Sequence variants of a minibinder against a minor structural protein

The target was a minor structural protein, possibly a single domain of it, with this sequence: MGHTVGNGQCYAASAEYSGYLGGCGLGAGTKYGFSHVVGDTSSAADIGSSYDWKAVGWKVIFNPSYNQLVTGAIVNIKRGGQWGTGWTVDAVYGHTGIIYGLSGGKIQTYEQNAEQGQIIAKYNRIYFNSSIASIVIPPK

The binding site combined a helix bearing aromatic and aliphatic side chains with neighbouring strands and loops. The binder was a 68-residue, three-helix miniprotein that started from this sequence: QNRDKLSYYSYDIQIIVEILLDAFGFETAEEALRSFRRLSARRGLSSEFKRSFEAIVRMLMAQRAAMN

All structures and outcomes were computed rather than measured, with each swap's effect inferred from the predicted interface.

In the starting model, binder helix 1 supplied most of the contacts. Its I16 lay against target E16, Y17 and Y20, and its I19 against target Y17, I98 and Y110. Binder D22 formed a hydrogen bond with target Y110 and a salt bridge with target K122. Each design was made from, and compared with, the best so far, called the working design.

The first design paired L20V and F24R in helix 1, where L20 had touched target L21 and F24 had touched target G72 and K140. It was predicted to roughly match the working design as a binder and was not kept. The variant could not be placed reliably on the target, so contacts offered no explanation.

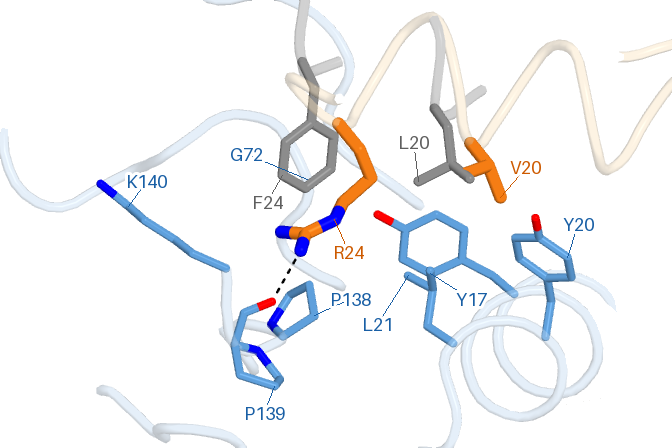
Binder L20V and F24R near target L21, G72 and K140, with old side chains gray, new ones orange and target residues blue. Throughout, dashed lines are the polar contacts of just the one model drawn; the text counts only contacts that most of the models share.

The next design combined F24L with R38I in helix 2. Both original residues had rested against target K140, and F24 also against target G72. The variant was judged a probably worse binder and was dropped. Its placement was uncertain, and neither swap could be blamed alone.

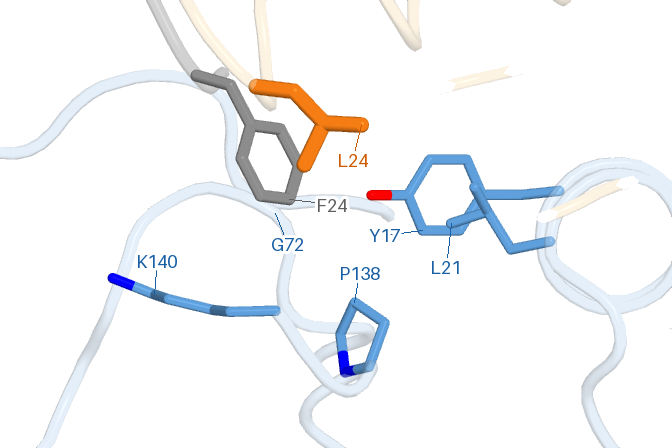
Binder F24L near target G72, P138 and K140.

L20F put an aromatic ring in place of the leucine that touched target L21. The swap was predicted to stabilize the complex greatly and entered the working design. F20 still met target L21, while binder F24, L45 and F53 gained contacts with target P138, Y32 and Y20, respectively. Binder R38 lost its packing against target K140, and binder F49 against target Y20. The ring probably filled this hydrophobic patch better and shifted how the binder sat.

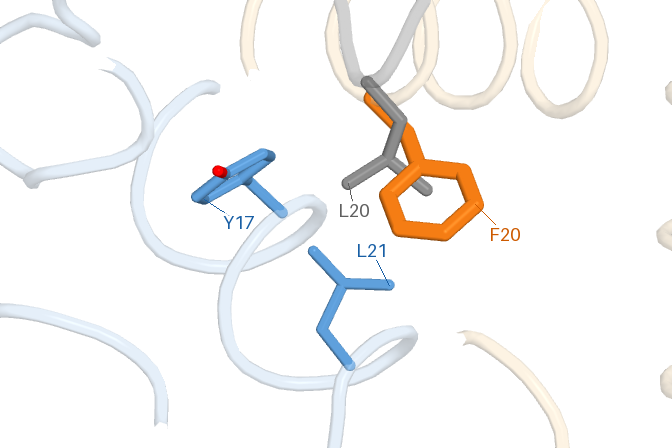
Binder L20F beside target Y17 and L21.

D12E and L39Y came together. D12 in helix 1 had only grazed target T4 and V5, while L39 in helix 2 had lain against target L21 and P139. The predicted effect was weaker binding, and both were discarded. E12 pressed against target V5 and the like-charged E16. Y39 added contact with target P138 and a hydrogen bond to the P139 backbone, but binder F24 lost P138. Charge repulsion or displacement of F24 may have been responsible.

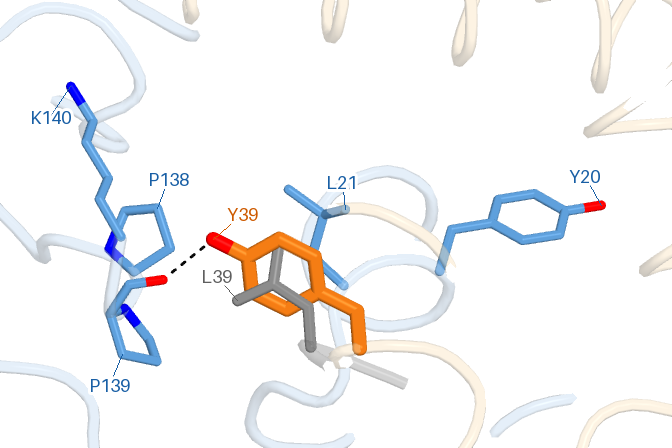
Binder L39Y near target L21, P138 and P139.

A23W enlarged a helix 1 alanine that sat against target Y100 and hydrogen-bonded through its backbone to target T71. The variant was predicted to bind far worse and was rejected. No dependable bound arrangement emerged, plausibly because tryptophan could not fit where the helix approached the target so closely.

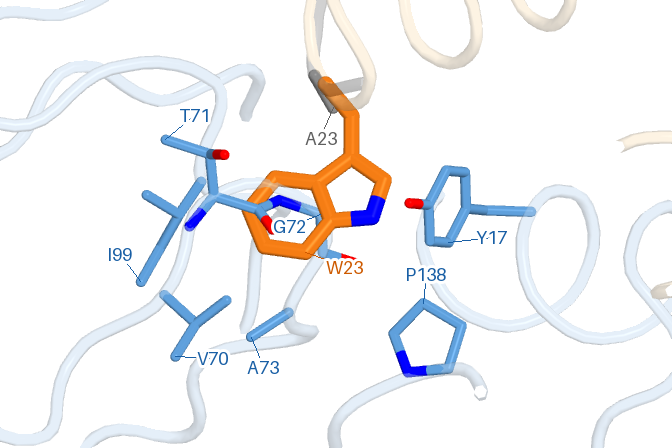
Binder A23W, overlaid on the earlier design's pose, near target Y17, T71 and G72.

V57I altered a helix 3 residue with no lasting target contact. This design was predicted to outperform the working design as a binder and replaced it. I57 made no stable target contact either, and binder R43 lost a hydrogen bond to the backbone of target G19. The contacts did not explain the gain, though the extra carbon might have improved packing within the binder.

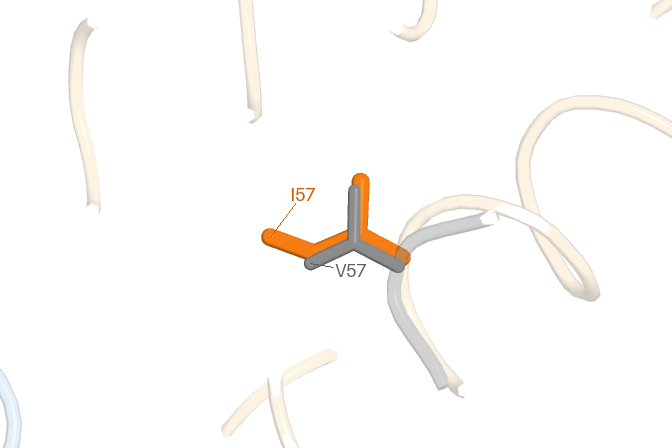
Binder V57I, with no target residue close enough to draw.

I19Y was then paired with F24E. I19 had nestled against target Y17, I98 and Y110, and F24 against target P138. The prediction marked this as a far worse binder, and it was set aside. The complex could not be modelled with confidence. Crowding by tyrosine or a charge at a nonpolar contact could each have contributed.

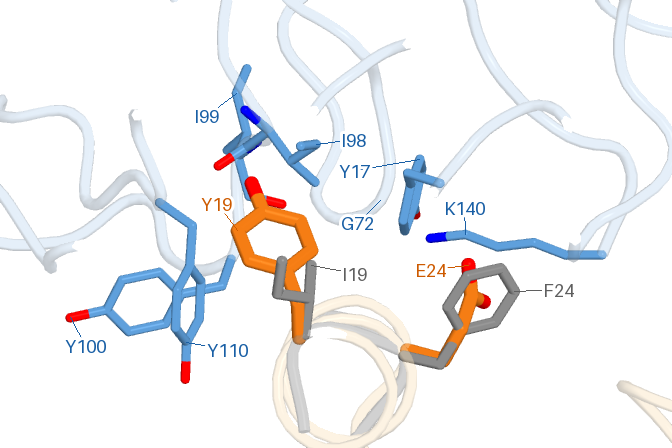
Binder I19Y and F24E, overlaid on the earlier design's pose, near target Y17, I98, Y110 and K140.

A65K added a charge late in helix 3, where alanine had no persistent target contact. The swap left the predicted stability of the complex about unchanged and was not retained. Lysine also stayed clear of the target, which probably explained the tolerance.

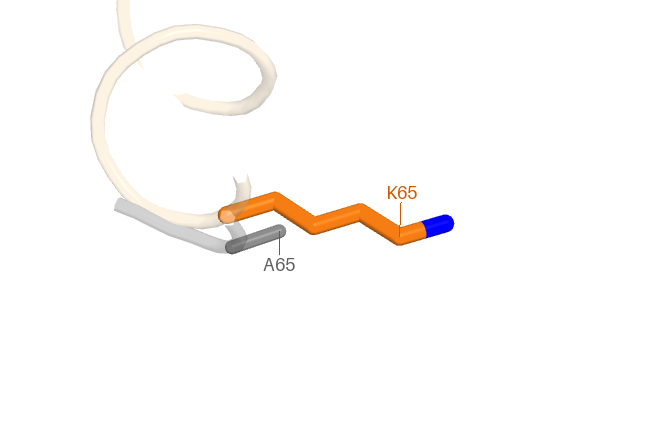
Binder A65K, with no target residue near enough to show.

The following design carried A23I and F49W. A23 had contacted target T71 and Y100, and F49 in helix 3 had leaned on target K31. Binding was expected to become much weaker, and neither swap was kept. No reliable placement was found. Excess bulk at position 23 would agree with the A23W result, although F49W was not tested separately.

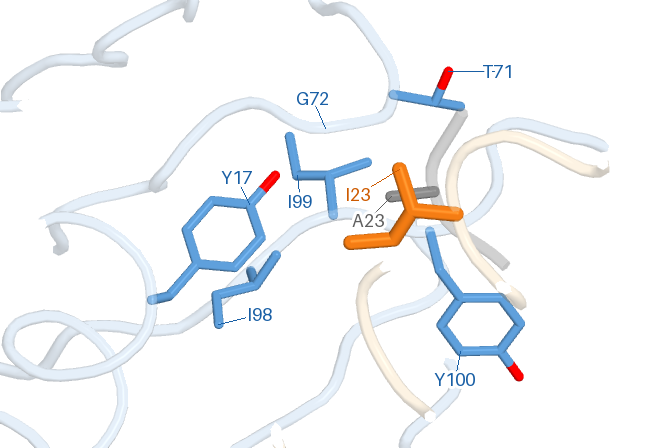
Binder A23I near target T71, G72 and Y100.

Y11K and F49D replaced two aromatic residues with charged ones. Y11 had packed against and hydrogen-bonded to target H3, while F49 had touched target K31. The variant was predicted to bind better and became the working design. D49 formed a salt bridge with target K31, hydrogen-bonded to target Y32 and touched target Y20. K11 stayed against target H3, and binder D12 took over the hydrogen bonding to it. Pairing a carboxylate with the target lysine was a plausible source of the gain, but the swaps were not separated.

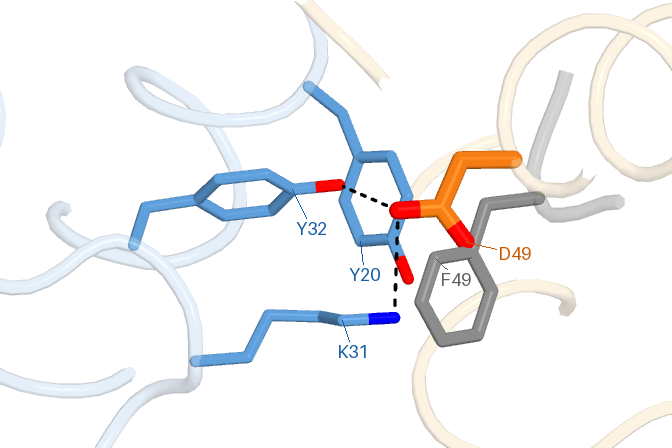
Binder F49D with target Y20, K31 and Y32.

R43Y changed a loop arginine that lay on target G22 and hydrogen-bonded to target S35 and the backbones of G23 and Y32. It was expected to bind about as well as the working design, which stayed in place. Y43 kept the G22 contact and the S35 bond, suggesting that the bonds to the target backbone were dispensable.

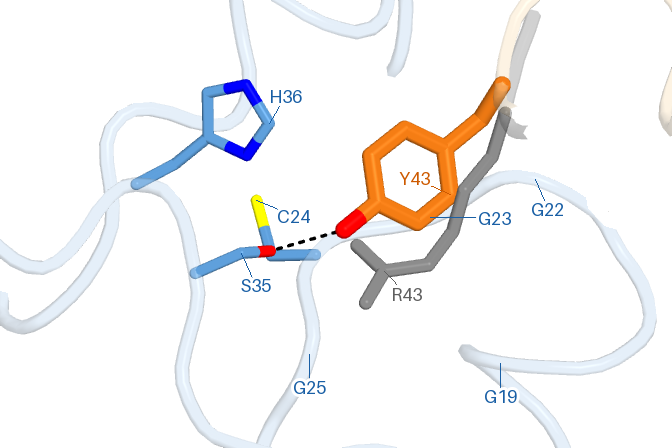
Binder R43Y near target G22, G23 and S35.

I15Q introduced a polar side chain where isoleucine had touched target I120. It was computed to be a roughly neutral change and was not adopted. Q15 preserved that contact, probably through its methylene groups. Binder I19 also reached target I120, while binder D12 gained contact with target V5 and lost its backbone hydrogen bond to target H3.

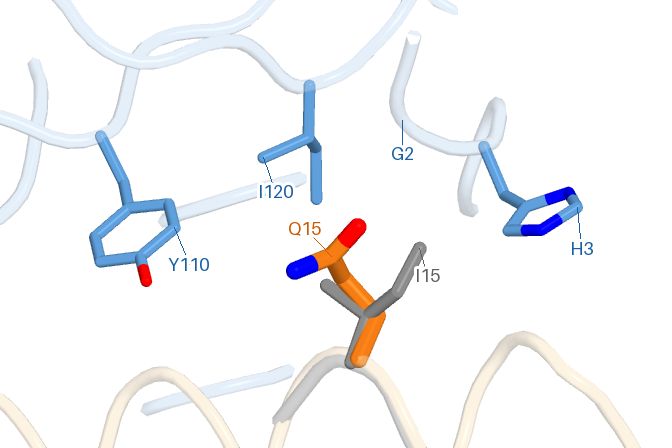
Binder I15Q near target H3, Y110 and I120.

A23E placed an acidic side chain at the alanine beside target T71 and Y100. It was predicted to destabilize the complex severely and was discarded. The bound position was again unresolved. Since aromatic, branched and charged replacements all appeared in much poorer designs, lack of room was the simplest inference.

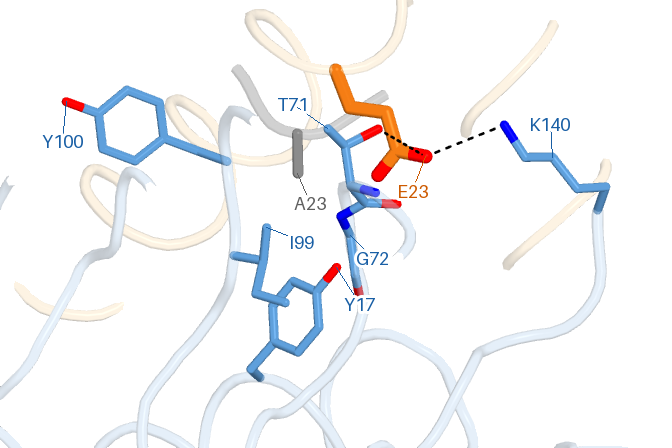
Binder A23E near target Y17, T71 and Y100.

L45I reshaped a loop leucine that touched target Y20 and Y32. Predicted binding became neither clearly stronger nor weaker, so leucine stayed. I45 retained only the Y20 contact, implying that packing against Y32 added little.

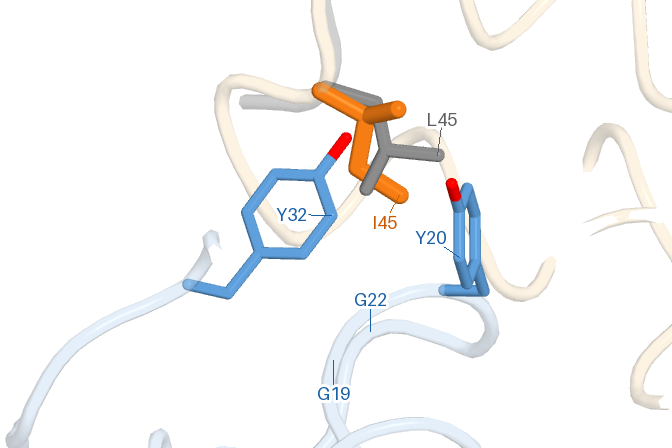
Binder L45I near target Y20 and Y32.

R42Y was combined with F53Y. R42 in helix 2 had brushed target G22, V56, G57 and P139, and F53 in helix 3 had rested on target Y20. The variant was predicted to bind worse and was dropped. Y42 held no steady contact, while Y53 remained on target Y20. Binder F20 and F36 gained contact with that tyrosine as binder I13 lost it, and binder D12 lost its backbone bond to target H3. Less favorable packing around Y20 was possible, but could not be assigned to either swap.

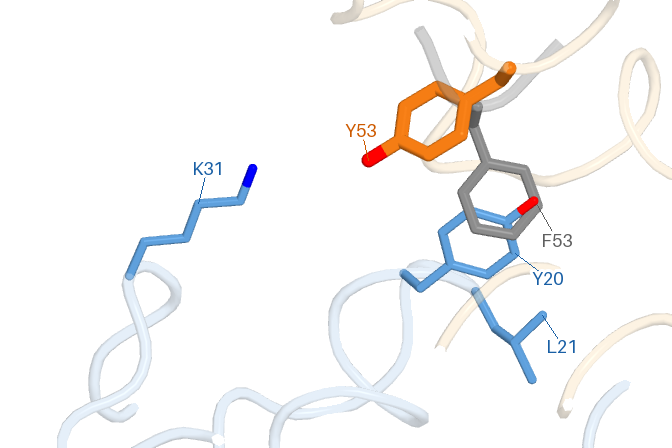
Binder F53Y near target Y20, L21 and K31.

L45A shortened the leucine that met target Y20 and Y32. In the prediction it roughly equalled the working design as a binder, and it was not carried forward. A45 had no lasting target contact, binder F36 reached target L21, and binder D12 lost its backbone bond to target H3. Together with L45I, this suggested that side chain 45 contributed little.

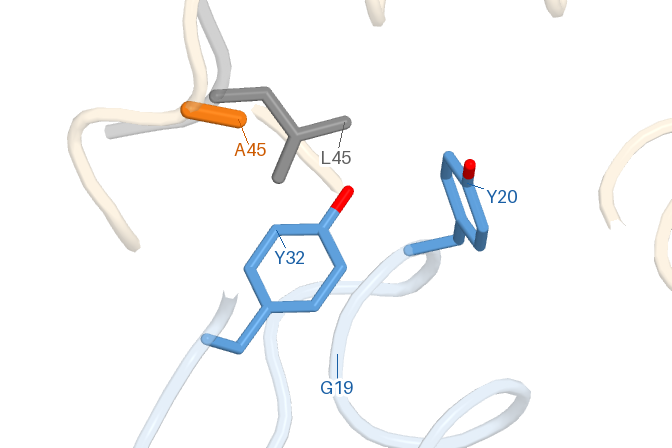
Binder L45A near target G19, Y20 and Y32.

The best design carried Y11K, L20F, F49D and V57I. It had a confidently modelled interface and was predicted to bind far better than the start. Its sequence was: QNRDKLSYYSKDIQIIVEIFLDAFGFETAEEALRSFRRLSARRGLSSEDKRSFEAIIRMLMAQRAAMN

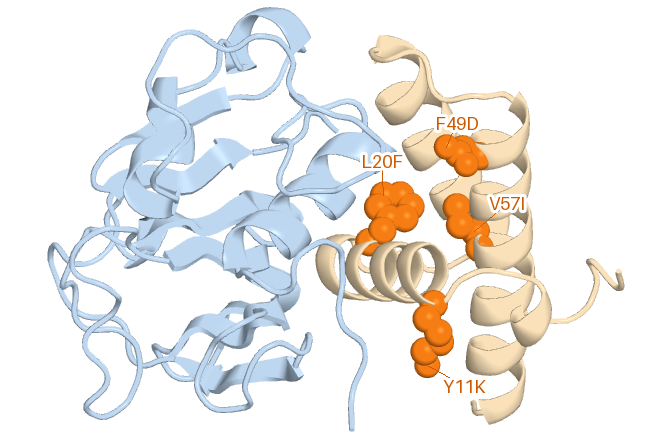
The final complex, with the target pale blue, the binder pale orange and side chains that differ from the start as orange spheres.

Overall, the predictions favored a hydrophobic helix 1 face, with binder I13, I16 and I19 covering target Y17, Y20, I98 and Y110, and especially phenylalanine at 20 against target L21 and a small alanine at 23. Polar contacts surrounded this face, linking binder D22 to target K122 and Y110, binder D49 to target K31 and Y32, and binder D12 to target H3. The roles of I13, I16 and D22 rested on modelled contacts alone, and D49 was tested only with K11. Isoleucine was favored at 57, away from the interface, while positions 15, 43, 45 and 65 tolerated the swaps tried. The predictions argued most clearly against larger side chains at 23, and also against the pairs I19Y with F24E, F24L with R38I, D12E with L39Y, and R42Y with F53Y.